The binding site on this bacterial addiction module antidote protein posed a mixed chemical problem. Leucine, valine and aromatic side chains from its helices and loops lay among many acidic residues, so a binder had to cover nonpolar surface while accommodating the charged groups beside it.

Target sequence: MSQTLTNFDVAALLDSDEAISEYLSQVLADGDNEEFLRAIGYVLKARGMTQIAKTSGMGRESLYKAFAPGAKPRFETVLKVMHALGIDLYAQPGHVINHPVV

The variants below descended from a helical minibinder of 93 residues: SAAEEALAGMSEPERIKKADQGLGILKIFIQDNREKLEAAGDDEAKKKAIREKAAKKYNGKYKGSFDIAEAVLGEDAPEVQEVKALLDQLLNQ

Predicted complex (target, then binder):
Amino acid sequence: MSQTLTNFDVAALLDSDEAISEYLSQVLADGDNEEFLRAIGYVLKARGMTQIAKTSGMGRESLYKAFAPGAKPRFETVLKVMHALGIDLYAQPGHVINHPVV
Amino acid sequence: SAAEEALAGMSEPERIKKADQGLGILKIFIQDNREKLEAAGDDEAKKKAIREKAAKKYNGKYKGSFDIAEAVLGEDAPEVQEVKALLDQLLNQ
Repeated sequence: MSQTLTNFDVAALLDSDEAISEYLSQVLADGDNEEFLRAIGYVLKARGMTQIAKTSGMGRESLYKAFAPGAKPRFETVLKVMHALGIDLYAQPGHVINHPVV
Repeated sequence: SAAEEALAGMSEPERIKKADQGLGILKIFIQDNREKLEAAGDDEAKKKAIREKAAKKYNGKYKGSFDIAEAVLGEDAPEVQEVKALLDQLLNQ
């Protein structure tokens, strides 16, 4: 047997709305869309695919495929899933340059 | 330091929570890269590329989180040592 199954208990690490929000915020700030989609995948596993499929109105297989490695889901799908996860998205200035008022 | 600036004005419970969250995010980062390496199988060139990208992302983003956890929990804390060893294994194998 050449495969090593080394697992952190990701569900235990993502065990609160605050932990999930902090994790996703950190990854989203990186600006790497593929890594953000992978991070949503970990959150889905932690919350439960069946429950989120029900809440989002997506089929369970569709949800799995949408966030599988290499998938490119539409932004509408990402927003639907974020809403189902109980995560509100807000826009704010990201790189605020503070200039003194002249 | 950057760790001291990030911790400024925090109570000790808040500092511990921030350190624990940072270690948690690092563990997920490590797990994700292990899964990428496992998926690469015997492709040594692909595994090298995965490790190089992980090292770049660690140094450009996650090293600060580790430094905070080390500052708050202590260099010798078991959870800090665990993550440090796993990072070394991931990035220097």

All structures and outcomes here reflect a computed view of the interface, and none was measured in a lab. Each round edited the running best, initially the starting design, and was compared with it. Residues belong to the binder unless identified as the target's.

## Round 1: E35P and K57E

The E35P/K57E variant was predicted to bind less tightly than the starting design and was set aside. In helix 3, K57 had formed salt bridges with target D30 and D32, whereas glutamate placed a negative charge near both and near target E35. In helix 2, proline gave up the hydrogen bond and packing between binder E35 and target Y42. Charge repulsion and proline's poor fit in helices were both plausible causes.

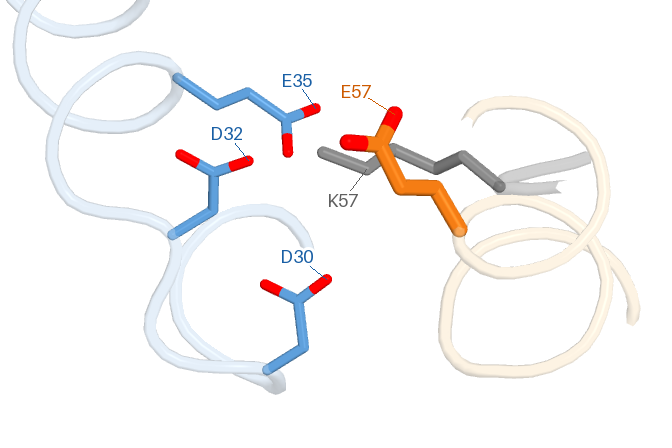
K57E beside target D30, D32 and E35, with the old side chain in gray, the new one in orange and target residues in blue. Dashes in these pictures mark polar contacts in a single prediction; some don't hold up in repeat predictions, and the text doesn't count them.

## Round 2: Q21I and G24N

Q21I with G24N seemed to help predicted binding, and the variant became the running best. Both helix 2 positions had only grazed the target. Isoleucine now rested against target E18, A19 and E22, where the alanine methyl and the glutamates' carbon stems offered nonpolar surface. Asparagine packed against target L13 and hydrogen-bonded to its backbone. Either edit, or both, could have supplied the gain.

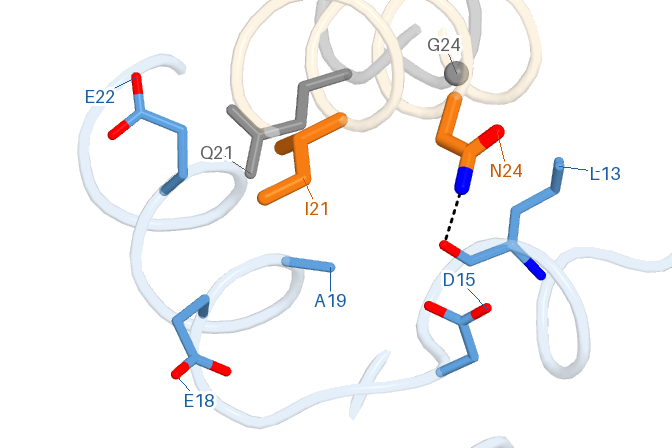
Q21I and G24N with target L13, D15, E18, A19 and E22.

## Round 3: K17H and I21K

For modelled binding, K17H with I21K was harmful, and neither was kept. Histidine reduced the salt bridge between helix 2 and target E18 to a hydrogen bond. K21 made salt bridges with target E18 and E22 but lost touch with target A19, and N24 lost its backbone hydrogen bond. The new charge pairs apparently could not make up for these losses.

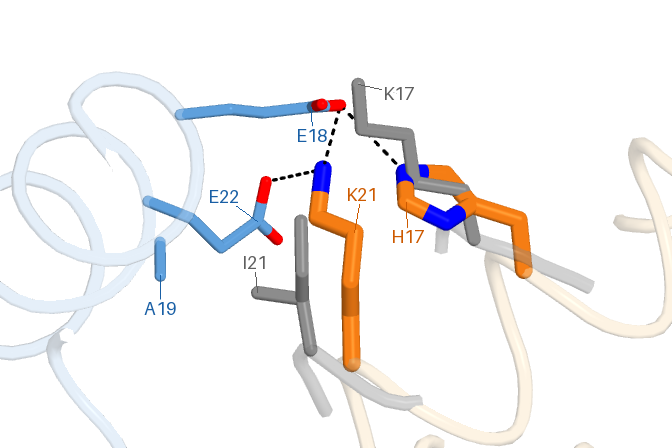
I21K and K17H with target E18, A19 and E22.

## Round 4: K61H and S65N

The K61H/S65N variant was expected to bind more tightly than the running best and replaced it. The loop residue K61 had lain against target Q26 alone. Histidine also reached target A29 and D30 and hydrogen-bonded to the backbone of target Q26. In helix 4, asparagine preserved serine's hydrogen bond to that same glutamine. The ring's broader fit suggested an explanation, although the edits were not tested separately.

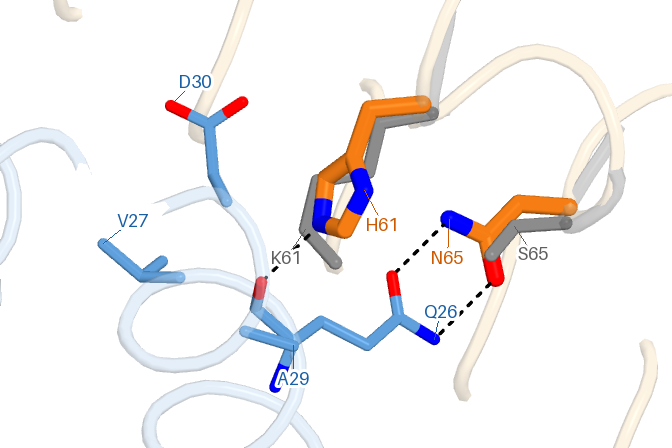
K61H and S65N with target Q26, V27, A29 and D30.

## Round 5: K27F and Q31R

K27F with Q31R appeared to hurt computed binding, so the pair was dropped. In helix 2, K27 had spanned target F8 and L13, but phenylalanine kept only the leucine contact. Q31 had nestled against target N7, F8 and V10, while arginine merely brushed target L5. A rigid ring and a longer charged side chain may have fitted this patch poorly.

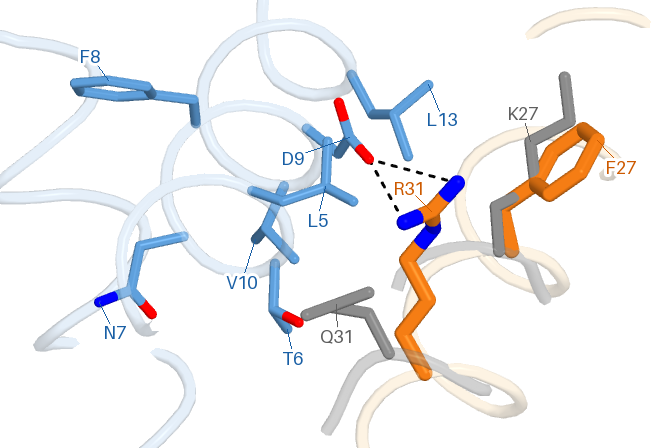
Q31R and K27F with target L5, N7, F8, V10 and L13.

## Round 6: I25Y and H61R

For predicted binding, I25Y with H61R was very harmful, and the running best stood. In helix 2, tyrosine kept isoleucine's contacts with target Y23 and Q26 but traded target E22 for V27. R61 stayed against target A29 and D30 while losing both contacts with target Q26. I21 also left target A19 and N24 lost its backbone bond, suggesting that the larger side chains disturbed how the helix sat.

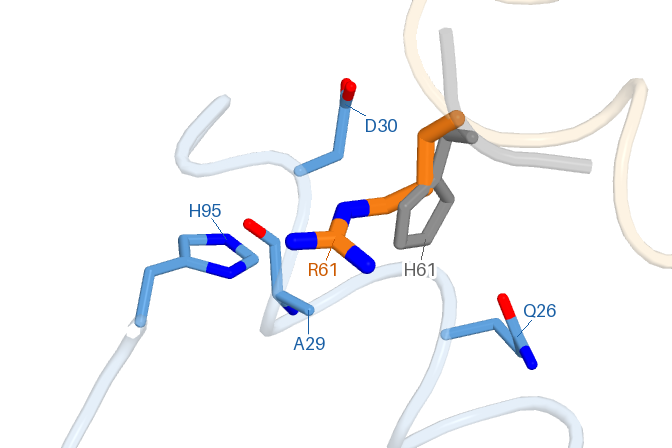
H61R with target Q26, A29 and D30.

## Round 7: I25F and D32M

The I25F/D32M variant was predicted to bind more weakly than the running best and was not retained. Phenylalanine shifted from target E22 to V27, as tyrosine had. Farther along helix 2, binder D32 had made a salt bridge with target R38 and a hydrogen bond with target Y42. Methionine touched both but made neither bond. The aromatic bulk, the missing polar bonds or both could have been responsible.

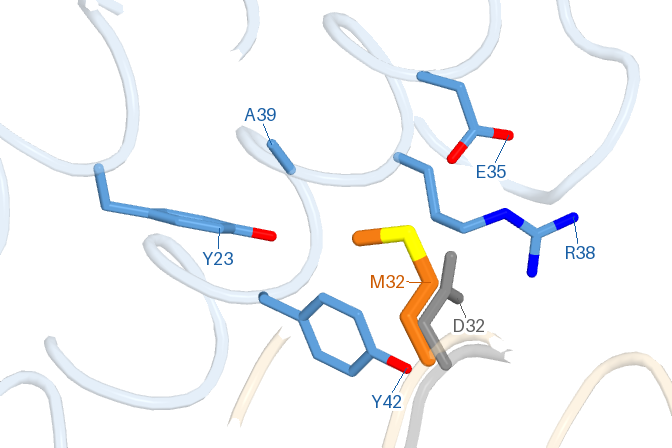
D32M with target Y23, E35, R38 and Y42.

## Round 8: R34M and L86Q

R34M with L86Q looked neutral for predicted binding and was not carried forward. In helix 2, methionine kept arginine's packing against target L5 and T6 and added target N7. In helix 5, L86 had lacked a steady partner in the running best, whereas glutamine touched target L5, T6 and F8 and hydrogen-bonded to the threonine. The contacts did not explain why these additions brought no benefit.

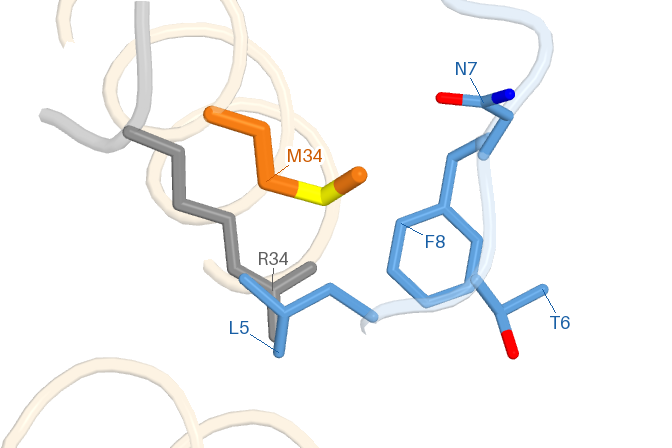
R34M with target L5, T6, N7 and F8.

## Round 9: R34K and K57R

For modelled binding, R34K with K57R was inconsequential, leaving the running best in place. K34 exchanged packing against target L5 and T6 for a hydrogen bond to the threonine's backbone. R57 bridged to target D30 and E35, where lysine had paired with target D30 and D32. This acidic cluster seemed to accept either positive side chain.

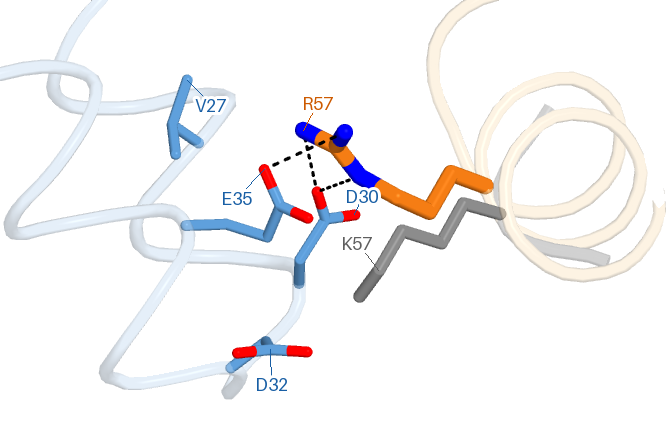
K57R with target V27, D30, D32 and E35.

## Round 10: Q31S and R34Y

The Q31S/R34Y variant was expected to bind about as well as the running best, which stayed unchanged. The short serine only skimmed target N7, F8 and V10, where glutamine had packed. Tyrosine retained target T6 but not L5. Close packing by Q31 therefore appeared dispensable, at least in this pairing.

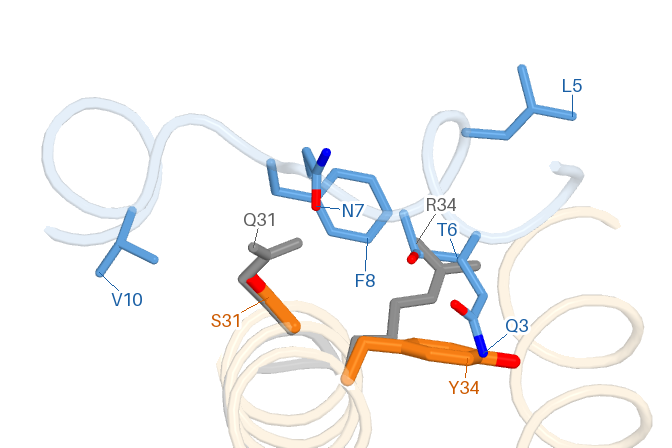
Q31S and R34Y with target L5, T6, N7, F8 and V10.

## Round 11: N24A and R34Q

N24A with R34Q seemed to hurt predicted binding severely, and both were discarded. Alanine still touched target L13, but its methyl could not hydrogen-bond to the backbone. Q34 gave up arginine's packing and scarcely reached target T4 and L5. Elsewhere, K17 lost its salt bridge with target E18. Since position 34 had tolerated other replacements, the missing bond at position 24 was the likelier cause.

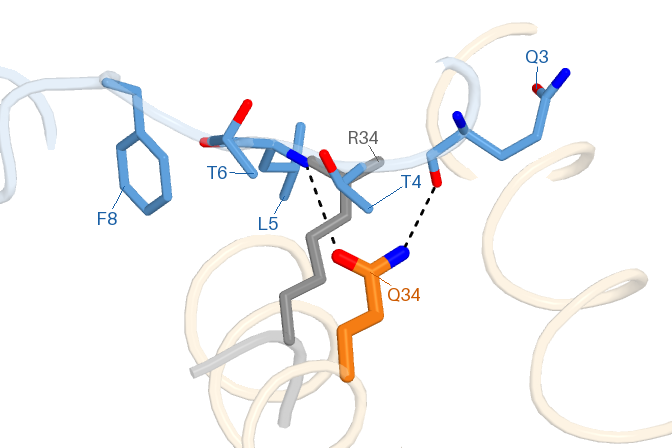
R34Q with target T4, L5, T6 and F8.

## Round 12: K36E and E38L

For computed binding, K36E with E38L made little difference, and neither helix 2 edit was adopted. K36 had paired with target E35 while lying against the like-charged target R38. Glutamate lost the salt bridge and hardly touched the arginine, so an attraction and a repulsion may have disappeared together. L38 reached target L5, where E38 had made no lasting contact.

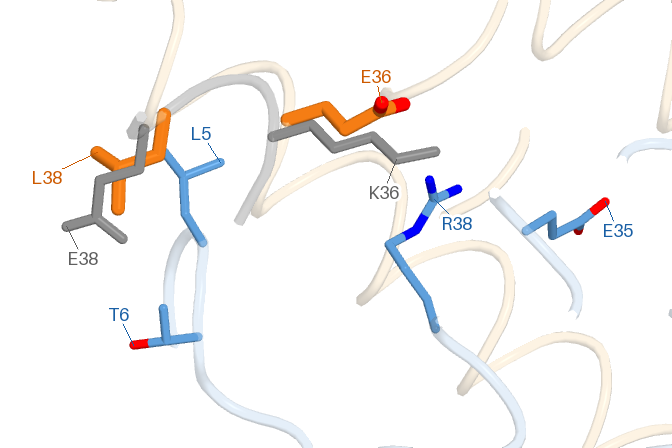
K36E and E38L with target L5, T6, E35 and R38.

## Round 13: K27L and A77S

The K27L/A77S variant was predicted to match the running best in binding and did not replace it. Leucine covered target F8 and L13 as lysine had, suggesting that lysine served here through its carbon chain more than its charge. Loop position 77 had no stable contact with the target before or after.

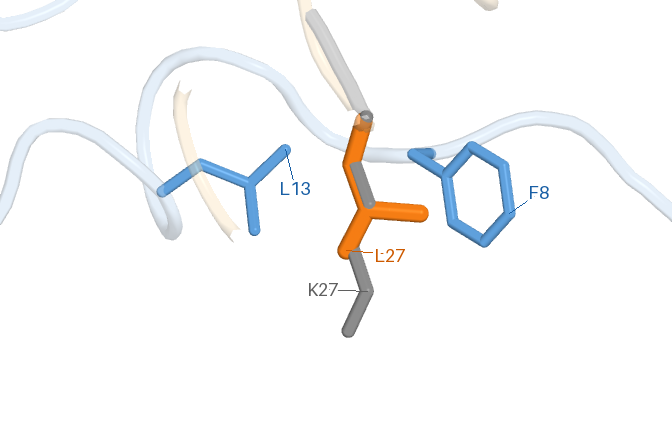
K27L with target F8 and L13.

## Round 14: N24H and E82D

N24H with E82D appeared neutral for modelled binding, so the running best remained. Histidine, which like asparagine can donate a hydrogen bond, preserved both the packing against target L13 and the bond to its backbone. Neither acid at position 82 in helix 5 engaged the target steadily.

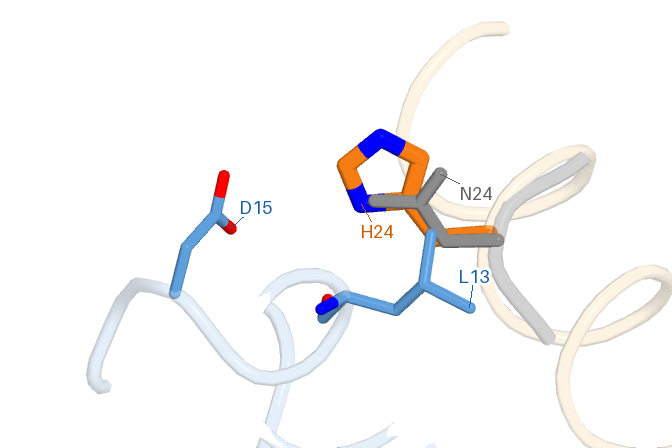
N24H with target L13 and D15.

## Round 15: N24E and E38L

For predicted binding, N24E with E38L was strongly detrimental, and the pair was rejected. Glutamate lost both interactions with target L13 and brought a negative charge close to target D15. H61 also slipped off target A29 and D30. Position 38 had no steady partner before or after, and E38L had been tolerated in round 12, which pointed to N24E as the probable cause.

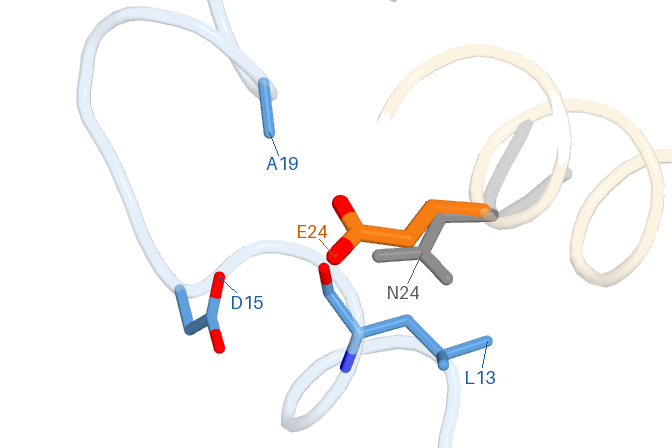
N24E with target L13, D15 and A19.

## Round 16: N24Y and D32L

The N24Y/D32L variant was expected to bind far less tightly than the running best and was set aside. Tyrosine lay against target L13 without bonding to its backbone. Leucine still touched target Y42 but lost aspartate's hydrogen bond to it and the salt bridge with target R38. Packing alone apparently could not replace this set of polar bonds.

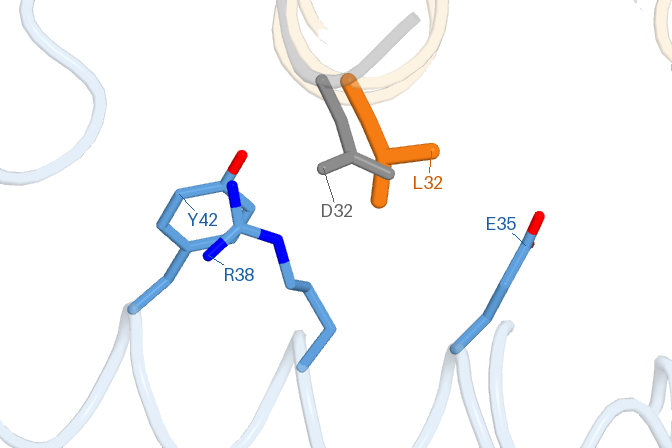
D32L with target E35, R38 and Y42.

## The overall best design

The round 4 variant, carrying Q21I, G24N, K61H and S65N, was the overall best. Its predicted binding ranked far above that of the starting design, and its interface was modelled with confidence.

Final sequence: SAAEEALAGMSEPERIKKADIGLNILKIFIQDNREKLEAAGDDEAKKKAIREKAAKKYNGHYKGNFDIAEAVLGEDAPEVQEVKALLDQLLNQ

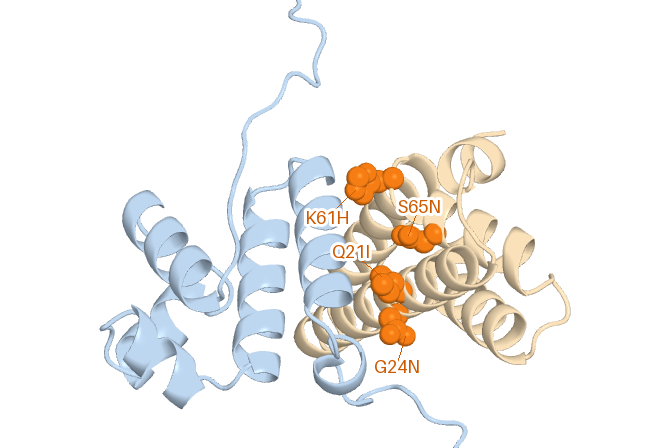
The whole final complex, with the target in pale blue, the binder in pale orange and side chains that differ from the start as orange spheres.

## What the target wanted from a binder

Because edits came in pairs, preferences at single positions remained inferences. The predictions favored an interface carried by helix 2, with I21 against target E18, A19 and E22, I25 against target E22, Y23 and Q26, and the unedited I28 against target V10, L13, L14 and Y23. Position 27 suited an aliphatic chain, from lysine or leucine, that reached both target F8 and L13.

The clearest preference was at position 24, for asparagine or histidine hydrogen-bonded to the backbone of target L13. The predictions also favored aspartate at 32 facing target R38 and Y42, a positive residue at 57 beside the acidic cluster around target D30, and H61 with N65 at target Q26. Positions 34, 36 and 38 seemed more permissive.

They argued against acids at 24 or 57, alanine or tyrosine at 24, aromatic rings at 25 or 27, and nonpolar residues at 32. Histidine at 17, lysine at 21, proline at 35 and arginine at 31 or 61 likewise appeared only in variants predicted to bind more weakly. Overall, the predictions favored compact nonpolar packing that left the neighboring hydrogen bonds and charge pairs intact.